Nanobody edits against CheW

The target is the chemotaxis protein CheW from Clostridia: MKEIQVVAFNLAKEEYAIDILAVQEIIRPTAITRVPKAPSYIEGVINLRGNVVPVVNLRHRFGLKEEEQTETSRVIILIINDMKIGITVDNVTEVIRIKEEDIEVPDLSDSLDQRFVQGVGKYNGRLLLLLDLEEILELTT

The starting nanobody, numbered sequentially along its chain: DVQLQESGGGLVQAGGSLRLSCAASGSLSRFNMMGWWRQAPGKEREFVARIDGEGTTDLADSVKGRFTISIDSAENTLALQMNRLKPEDTAVYYCFAITKDTYWGQGTQVTVSS

The two are predicted to dock like this:
């Protein structure tokens, strides 16, 4: 039975997940330099050990209310199609394994663009929205 | 705070073997995930191998069948056994550990000569 490993995190009141294969590291928030004329969901860029990494505001991308960062806030640094991109999240909960049999195709939802969600995972009574990072970040495949 | 220290790097001929170790301050059992990334000169870090607290492993396609990752509970260390090394495996190897943050070691150089 095939399983996937995901990094689970919170954004507002929902729990999301992304494939750990896309994750380089999880860091605490650092100073973000704004980039003029960037898409509105791009918070700006950060300096990661000398590399400039754009950071996406997922709350803005999903149309959620903006909230101040807290002590639990994290930036997840991703590598997608050889690009480094950070996403700001409210809290990282854990790294977990989800069996493919416990992942369902999402019912079409009015609250989130269905392109952004690959599936809904069930884990210990929790529902996790498995994200399609390429769609969220508008990456060319 | 978490401190990770790699050891076991060095120079080896192609086809040879090396065993890397990673020691952590405190018990390894507190980490959800541990593993190795590597960085060749002029390149970005790339994933090599990882192991979770239940012993389940995942390895990059380029190293499957050649590298083995394990936890030595008696020594409280993470190990990477590297066999049939190729020149393309030349890199600085970094140990990492994940809780809600990622912690990195300082790196150990592995050089594979042809």
């Amino acid at each position: 039975m095939k399983e996937i490993q995901v990094v689970a995190f919170n954004l507002a009141k929902e729990e999301y997940a992304i494939d750990i294969l896309a994750v380089q590291e999880i860091i605490r928030p650092t100073a973000i330099t704004r980039v003029p004329k960037a898409p509105s969901y791009i918070e700006g860029v950060i300096n990661l050990r000398g590399n400039v990494v754009p950071v996406v505001n997922l709350r803005h991308r999903f149309g959620l209310k903006e909230e101040e960062q807290t002590e639990t806030s994290r930036v997840i640094i991703l590598i997608i199609n050889d690009m480094k991109i950070g996403i700001t999240v409210d809290n990282v909960t854990e790294v977990i394994r989800i069996k493919e049999e416990d992942i369902e195709v999402p019912d079409l939802s009015d609250s989130l663009d269905q392109r952004f969600v690959q599936g809904v995972g069930k884990y210990n009574g929790r529902l996790l929205l498995l994200l399609d990072l390429e769609e969220i970040l508008e990456l060319t495949t | 705070d978490v401190q990770l220290q790699e050891s076991g790097g060095g120079l080896v001929q192609a086809g040879g073997s090396l065993r890397l170790s990673c020691a952590a301050s405190g018990s390894l059992s507190r980490f959800n995930m541990m593993g190795w990334w590597r960085q060749a000169p002029g390149k970005e870090r790339e994933f090599v191998a990882r192991i979770d607290g239940e012993g389940t492993t995942d390895l990059a396609d380029s190293v499957k069948g050649r590298f083995t990752i394990s936890i030595d509970s008696a020594e409280n260390t993470l190990a990477l056994q590297m066999n049939r090394l190729k020149p393309e495996d030349t890199a600085v190897y970094y140990c990492f550990a994940i809780t809600k943050d990622t912690y990195w070691g300082q790196g150990t150089q592995v050089t594979v000569s042809s």

All structures and binding effects described here are computed predictions, with none measured in the laboratory.

1. What does N32D do in the binder's CDR1? Prediction: It greatly improves binding. N32 only grazes target V95, whereas D32 packs against it and hydrogen-bonds to its backbone. Binder R45 also gains a contact with target R49, and binder K100 a hydrogen bond to the backbone of target T93. These gains seem to outweigh having a negative charge near target E94. This mutant becomes the current lead.

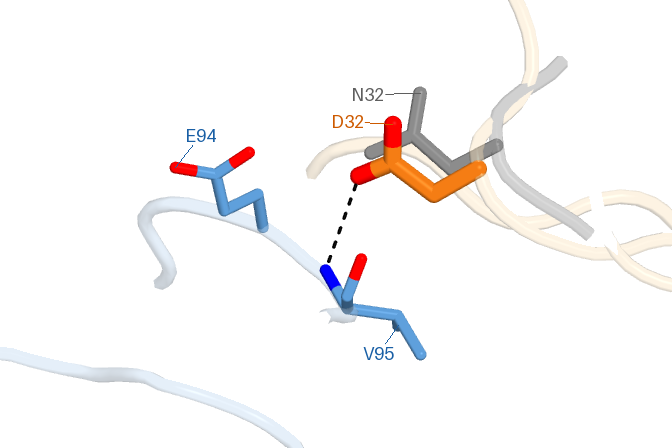
N32D beside target E94 and V95, with the old side chain gray, the new one orange and target residues blue. Here and below, any dashes link polar atoms that lie close in one sampled model; a bond that most other predictions lack is treated as absent in the text.

2. How does K100L in CDR3 compare with the current lead? Prediction: It is a far poorer binder. K100 makes hydrogen bonds involving the backbone at target R74 and T93, while the leucine mutant has no reliable pose. A branched, nonpolar side chain may fit badly here. K100 stays.

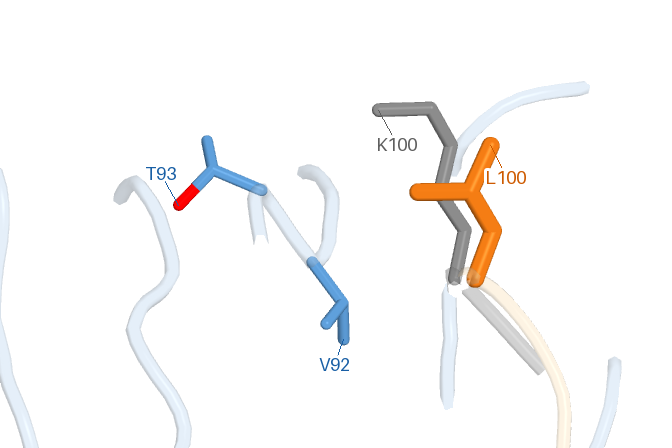
K100L near target V92 and T93.

3. What happens with D52E in CDR2? Prediction: The mutant ranks far worse. Glutamate keeps the aspartate's hydrogen bond to target Q5 and salt bridge with target R97, and adds packing against both. However, the contacts just gained by binder R45 and K100 disappear. The extra length may shift the binder, though the contacts do not fully explain so large a drop. D52 is retained.

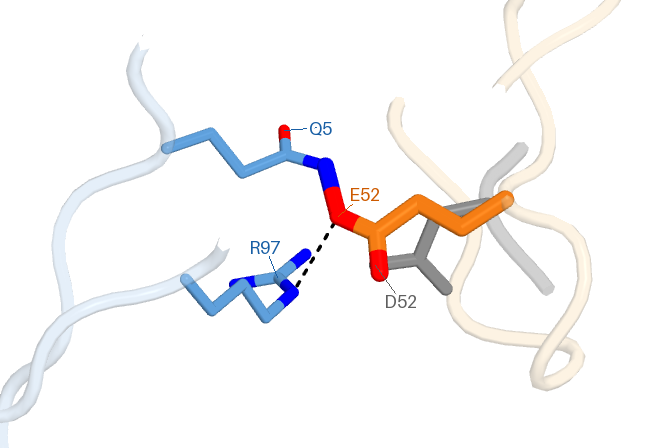
D52E with target Q5 and R97.

4. What is the effect of D32Q in CDR1? Prediction: It is expected to reduce affinity. Glutamine removes the like-charge pairing with target E94, packs against that residue and still hydrogen-bonds to the backbone of target V95. It loses the packing on V95, which suggests that a close fit matters more than relief from repulsion. D32 stays.

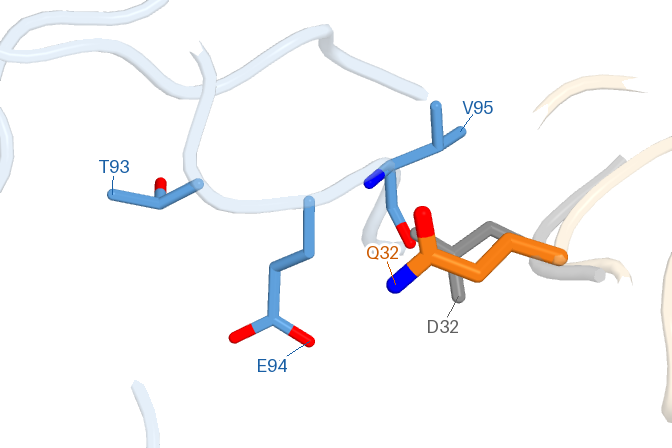
D32Q beside target T93, E94 and V95.

5. How does T102W fare in CDR3? Prediction: It strongly impairs binding. T102 packs on target E25 and hydrogen-bonds to the backbone of target I26, including a main-chain pairing like that between β-strands. Tryptophan spreads across target V23 to I26 but loses those bonds, and binder K100 and D101 lose contacts too. Broader coverage seems a poor trade for precise backbone pairing, and T102 remains.

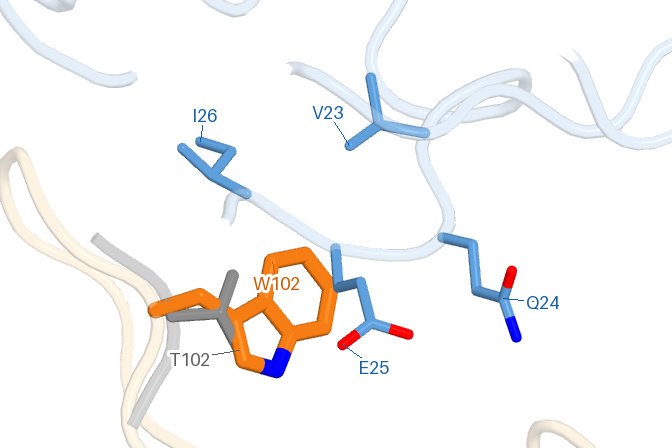
T102W against target V23, Q24, E25 and I26.

6. What follows from D58G in CDR2? Prediction: The edit is very harmful. D58 only brushes target L21, yet the glycine mutant cannot be placed with confidence. So faint a contact does not explain the result, although glycine's flexibility might unsettle the binder's own structure. The current lead keeps D58.

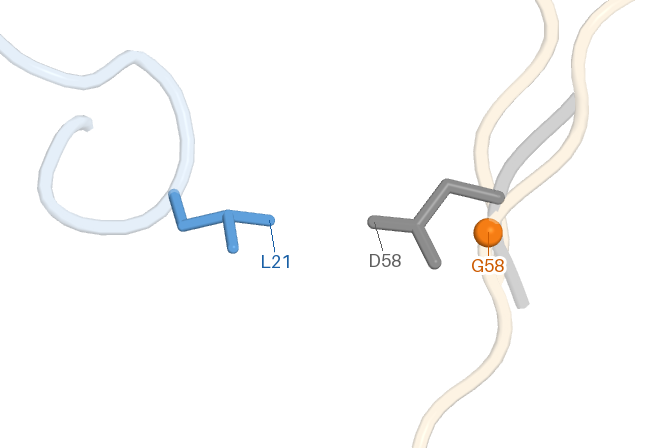
D58G near target L21.

7. Where does D101G in CDR3 rank? Prediction: It falls far below the current lead. D101 forms salt bridges with target R28 and R74 and packs on R74. Glycine offers these arginines no counter-charge, which probably explains why no dependable pose emerges. The edit is dropped.

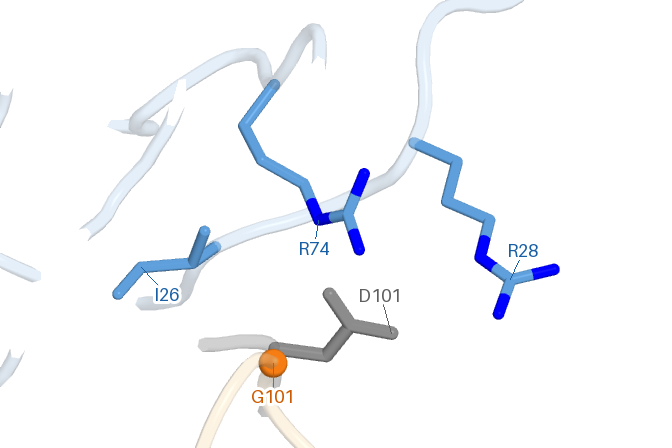
D101G laid onto the earlier design's pose, with target I26, R28 and R74.

8. What does D32L do in CDR1? Prediction: Affinity is expected to fall sharply. The mutant has no convincing pose. Leucine is nonpolar like target V95, but its side chain cannot hydrogen-bond to that residue's backbone, which may be the missing ingredient. D32 is kept.

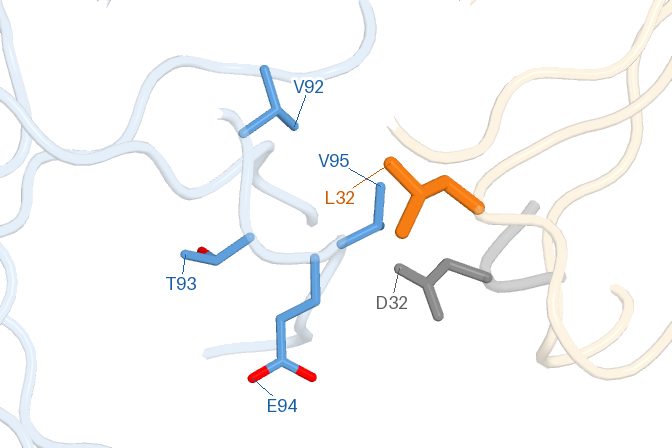
D32L near target V92, T93, E94 and V95.

9. How does D101Y in CDR3 perform? Prediction: This mutant is a much poorer binder. Its placement on the target is uncertain. Tyrosine can lie against arginine, but it is bulky and lacks the charge that pairs D101 with target R28 and R74. Together with the glycine result, this points to a need for an acid. The current lead is unchanged.

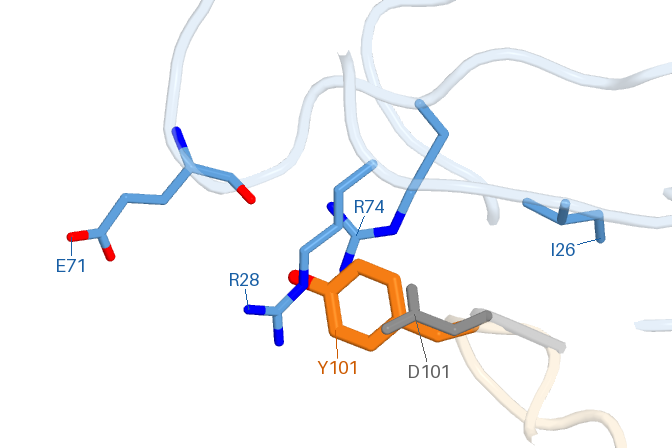
D101Y laid onto the earlier design's pose, with target I26, R28, E71 and R74.

10. What comes of D101E in CDR3? Prediction: It is expected to enhance affinity. Glutamate preserves the salt bridges with target R28 and R74, while its packing moves from R74 to target I26 and R28. The extra methylene probably lets it settle against the surface without giving up the charge pairing. The current lead is now N32D+D101E.

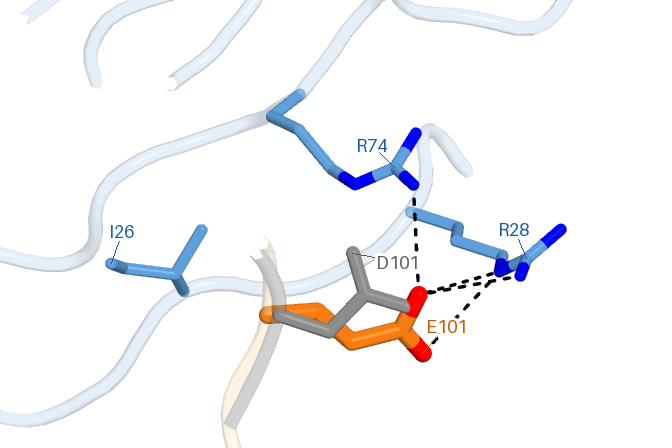
D101E with target I26, R28 and R74.

11. What is the effect of T102N in CDR3? Prediction: It severely impairs binding. No trustworthy pose replaces the one in which T102 bonds to the backbone of target I26. Asparagine is also small and polar, so polarity alone seems insufficient. Threonine's hydroxyl and strand-favoring branched shape, which both asparagine and tryptophan lack, may be what suits the site. T102 stays.

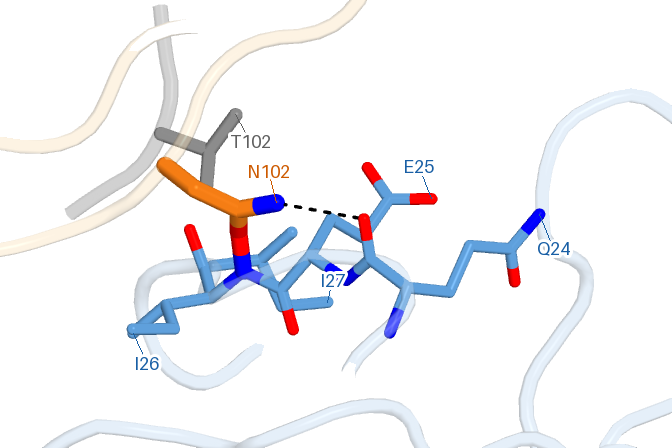
T102N beside target Q24, E25, I26 and I27.

12. How does I98F in CDR3 compare? Prediction: It ranks worse. I98 makes only marginal contact with target I26 and V95, and phenylalanine packs on both. Meanwhile binder R50 loses its packing on target I20, and binder E101 its packing on target I26. The ring may fill space at its neighbors' expense, and I98 is retained.

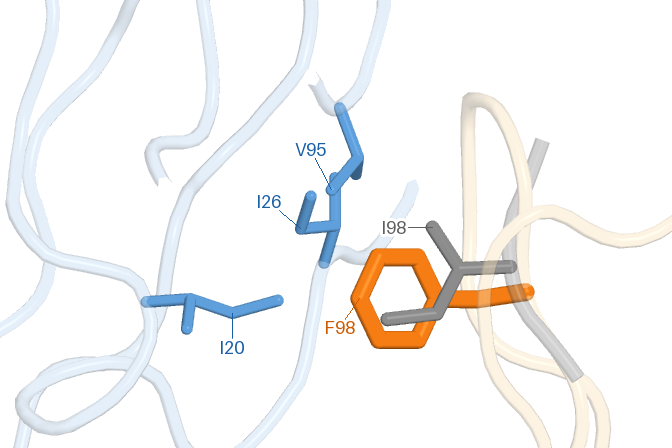
I98F among target I20, I26 and V95.

13. What happens with M33V in CDR1? Prediction: The edit is helpful. M33 packs on target I20, whereas V33 packs on target V95, the residue that binder D32 also touches. A shorter, less flexible side chain may fit this nonpolar patch more neatly. The current lead becomes N32D+M33V+D101E.

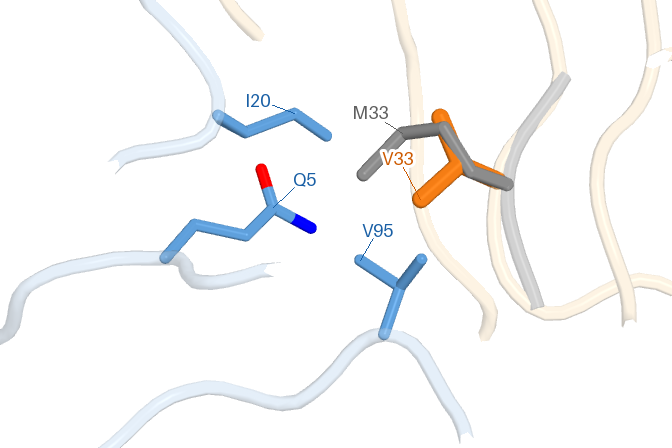
M33V with target Q5, I20 and V95.

14. Where does D32I in CDR1 rank? Prediction: It ranks far worse than the current lead. Isoleucine packs on target E94 and V95 but loses the hydrogen bond to the V95 backbone. Glutamine keeps that bond and suffers less than isoleucine or leucine, so packing alone appears inadequate here. D32 remains.

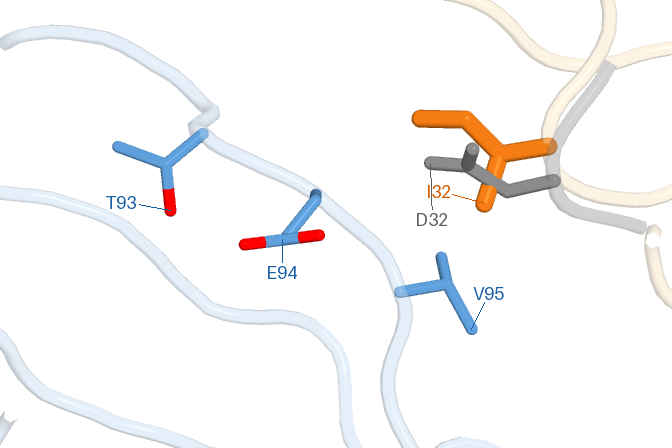
D32I beside target T93, E94 and V95.

15. What does K100G do in CDR3? Prediction: It is harmless, with about the same rank. The hydrogen bonds to target R74 and T93 and the packing on T93 give way to light contact with target I26, R74 and V92. Lysine thus seems dispensable, and the leucine result more likely reflects awkward bulk than lost charge. With no clear gain, K100 stays.

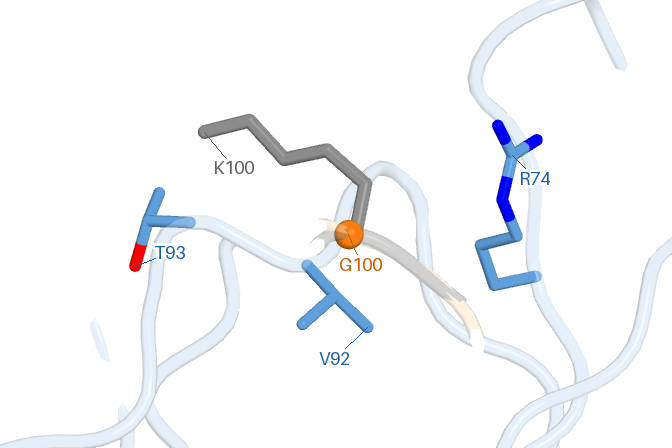
K100G near target R74, V92 and T93.

16. How does T56P fare in CDR2? Prediction: Affinity is expected to change little. Proline packs on target R97 as threonine does, suggesting that this contact needs no hydroxyl group. The current lead keeps T56.

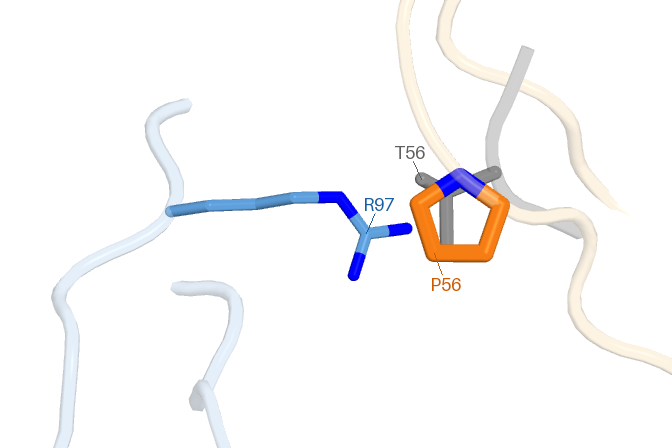
T56P against target R97.

17. What follows from D58S in CDR2? Prediction: The mutant is a comparable binder. In the current lead D58 forms a salt bridge with target R97, while serine makes no lasting contact. That bridge appears optional, perhaps because binder D52 also pairs with R97. Serine's tolerance hints that glycine's problem is flexibility, although the two edits are made on different leads. D58 is retained.

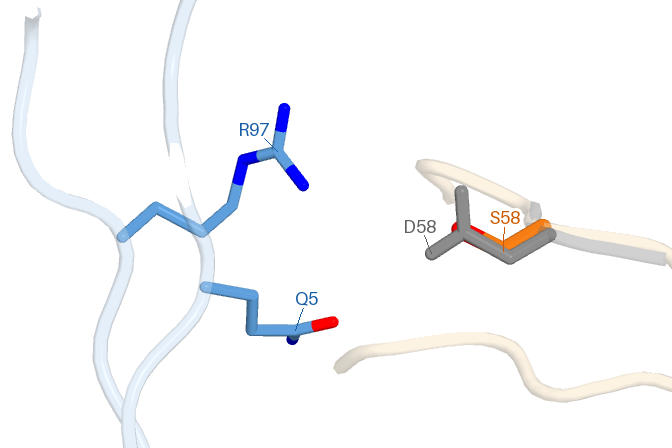
D58S near target Q5 and R97.

The best design overall is N32D+M33V+D101E, which ranks far better than the start and has a confidently predicted interface: DVQLQESGGGLVQAGGSLRLSCAASGSLSRFDVMGWWRQAPGKEREFVARIDGEGTTDLADSVKGRFTISIDSAENTLALQMNRLKPEDTAVYYCFAITKETYWGQGTQVTVSS

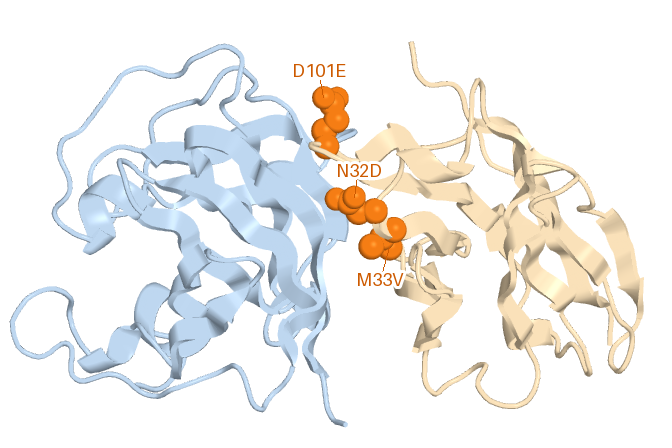
The whole final complex, with the target pale blue, the binder pale orange and side chains that differ from the start as orange spheres.

What does CheW want from a binder? The predictions favor hydrogen bonds to its exposed backbone and acids facing its arginines. In CDR1, aspartate at binder position 32 bonds to the backbone of target V95, and a compact valine at 33 packs beside it. In CDR3, position 101 needs an acid for target R28 and R74, preferably glutamate, and threonine at 102 pairs with the backbone of target I26. In CDR2, the shorter aspartate is favored at 52, facing target R97. Binder framework residues W37, E44 and W104 also contact the target, but no edit tests them.

Binder positions 56, 58 and 100 tolerate proline, serine and glycine respectively, without clear benefit. The predictions argue against glutamine or nonpolar residues at 32, glutamate at 52, glycine at 58, phenylalanine at 98, leucine at 100, loss of charge at 101, and tryptophan or asparagine at 102. Added packing appears useful only when the key hydrogen bonds, salt bridges and neighboring contacts survive.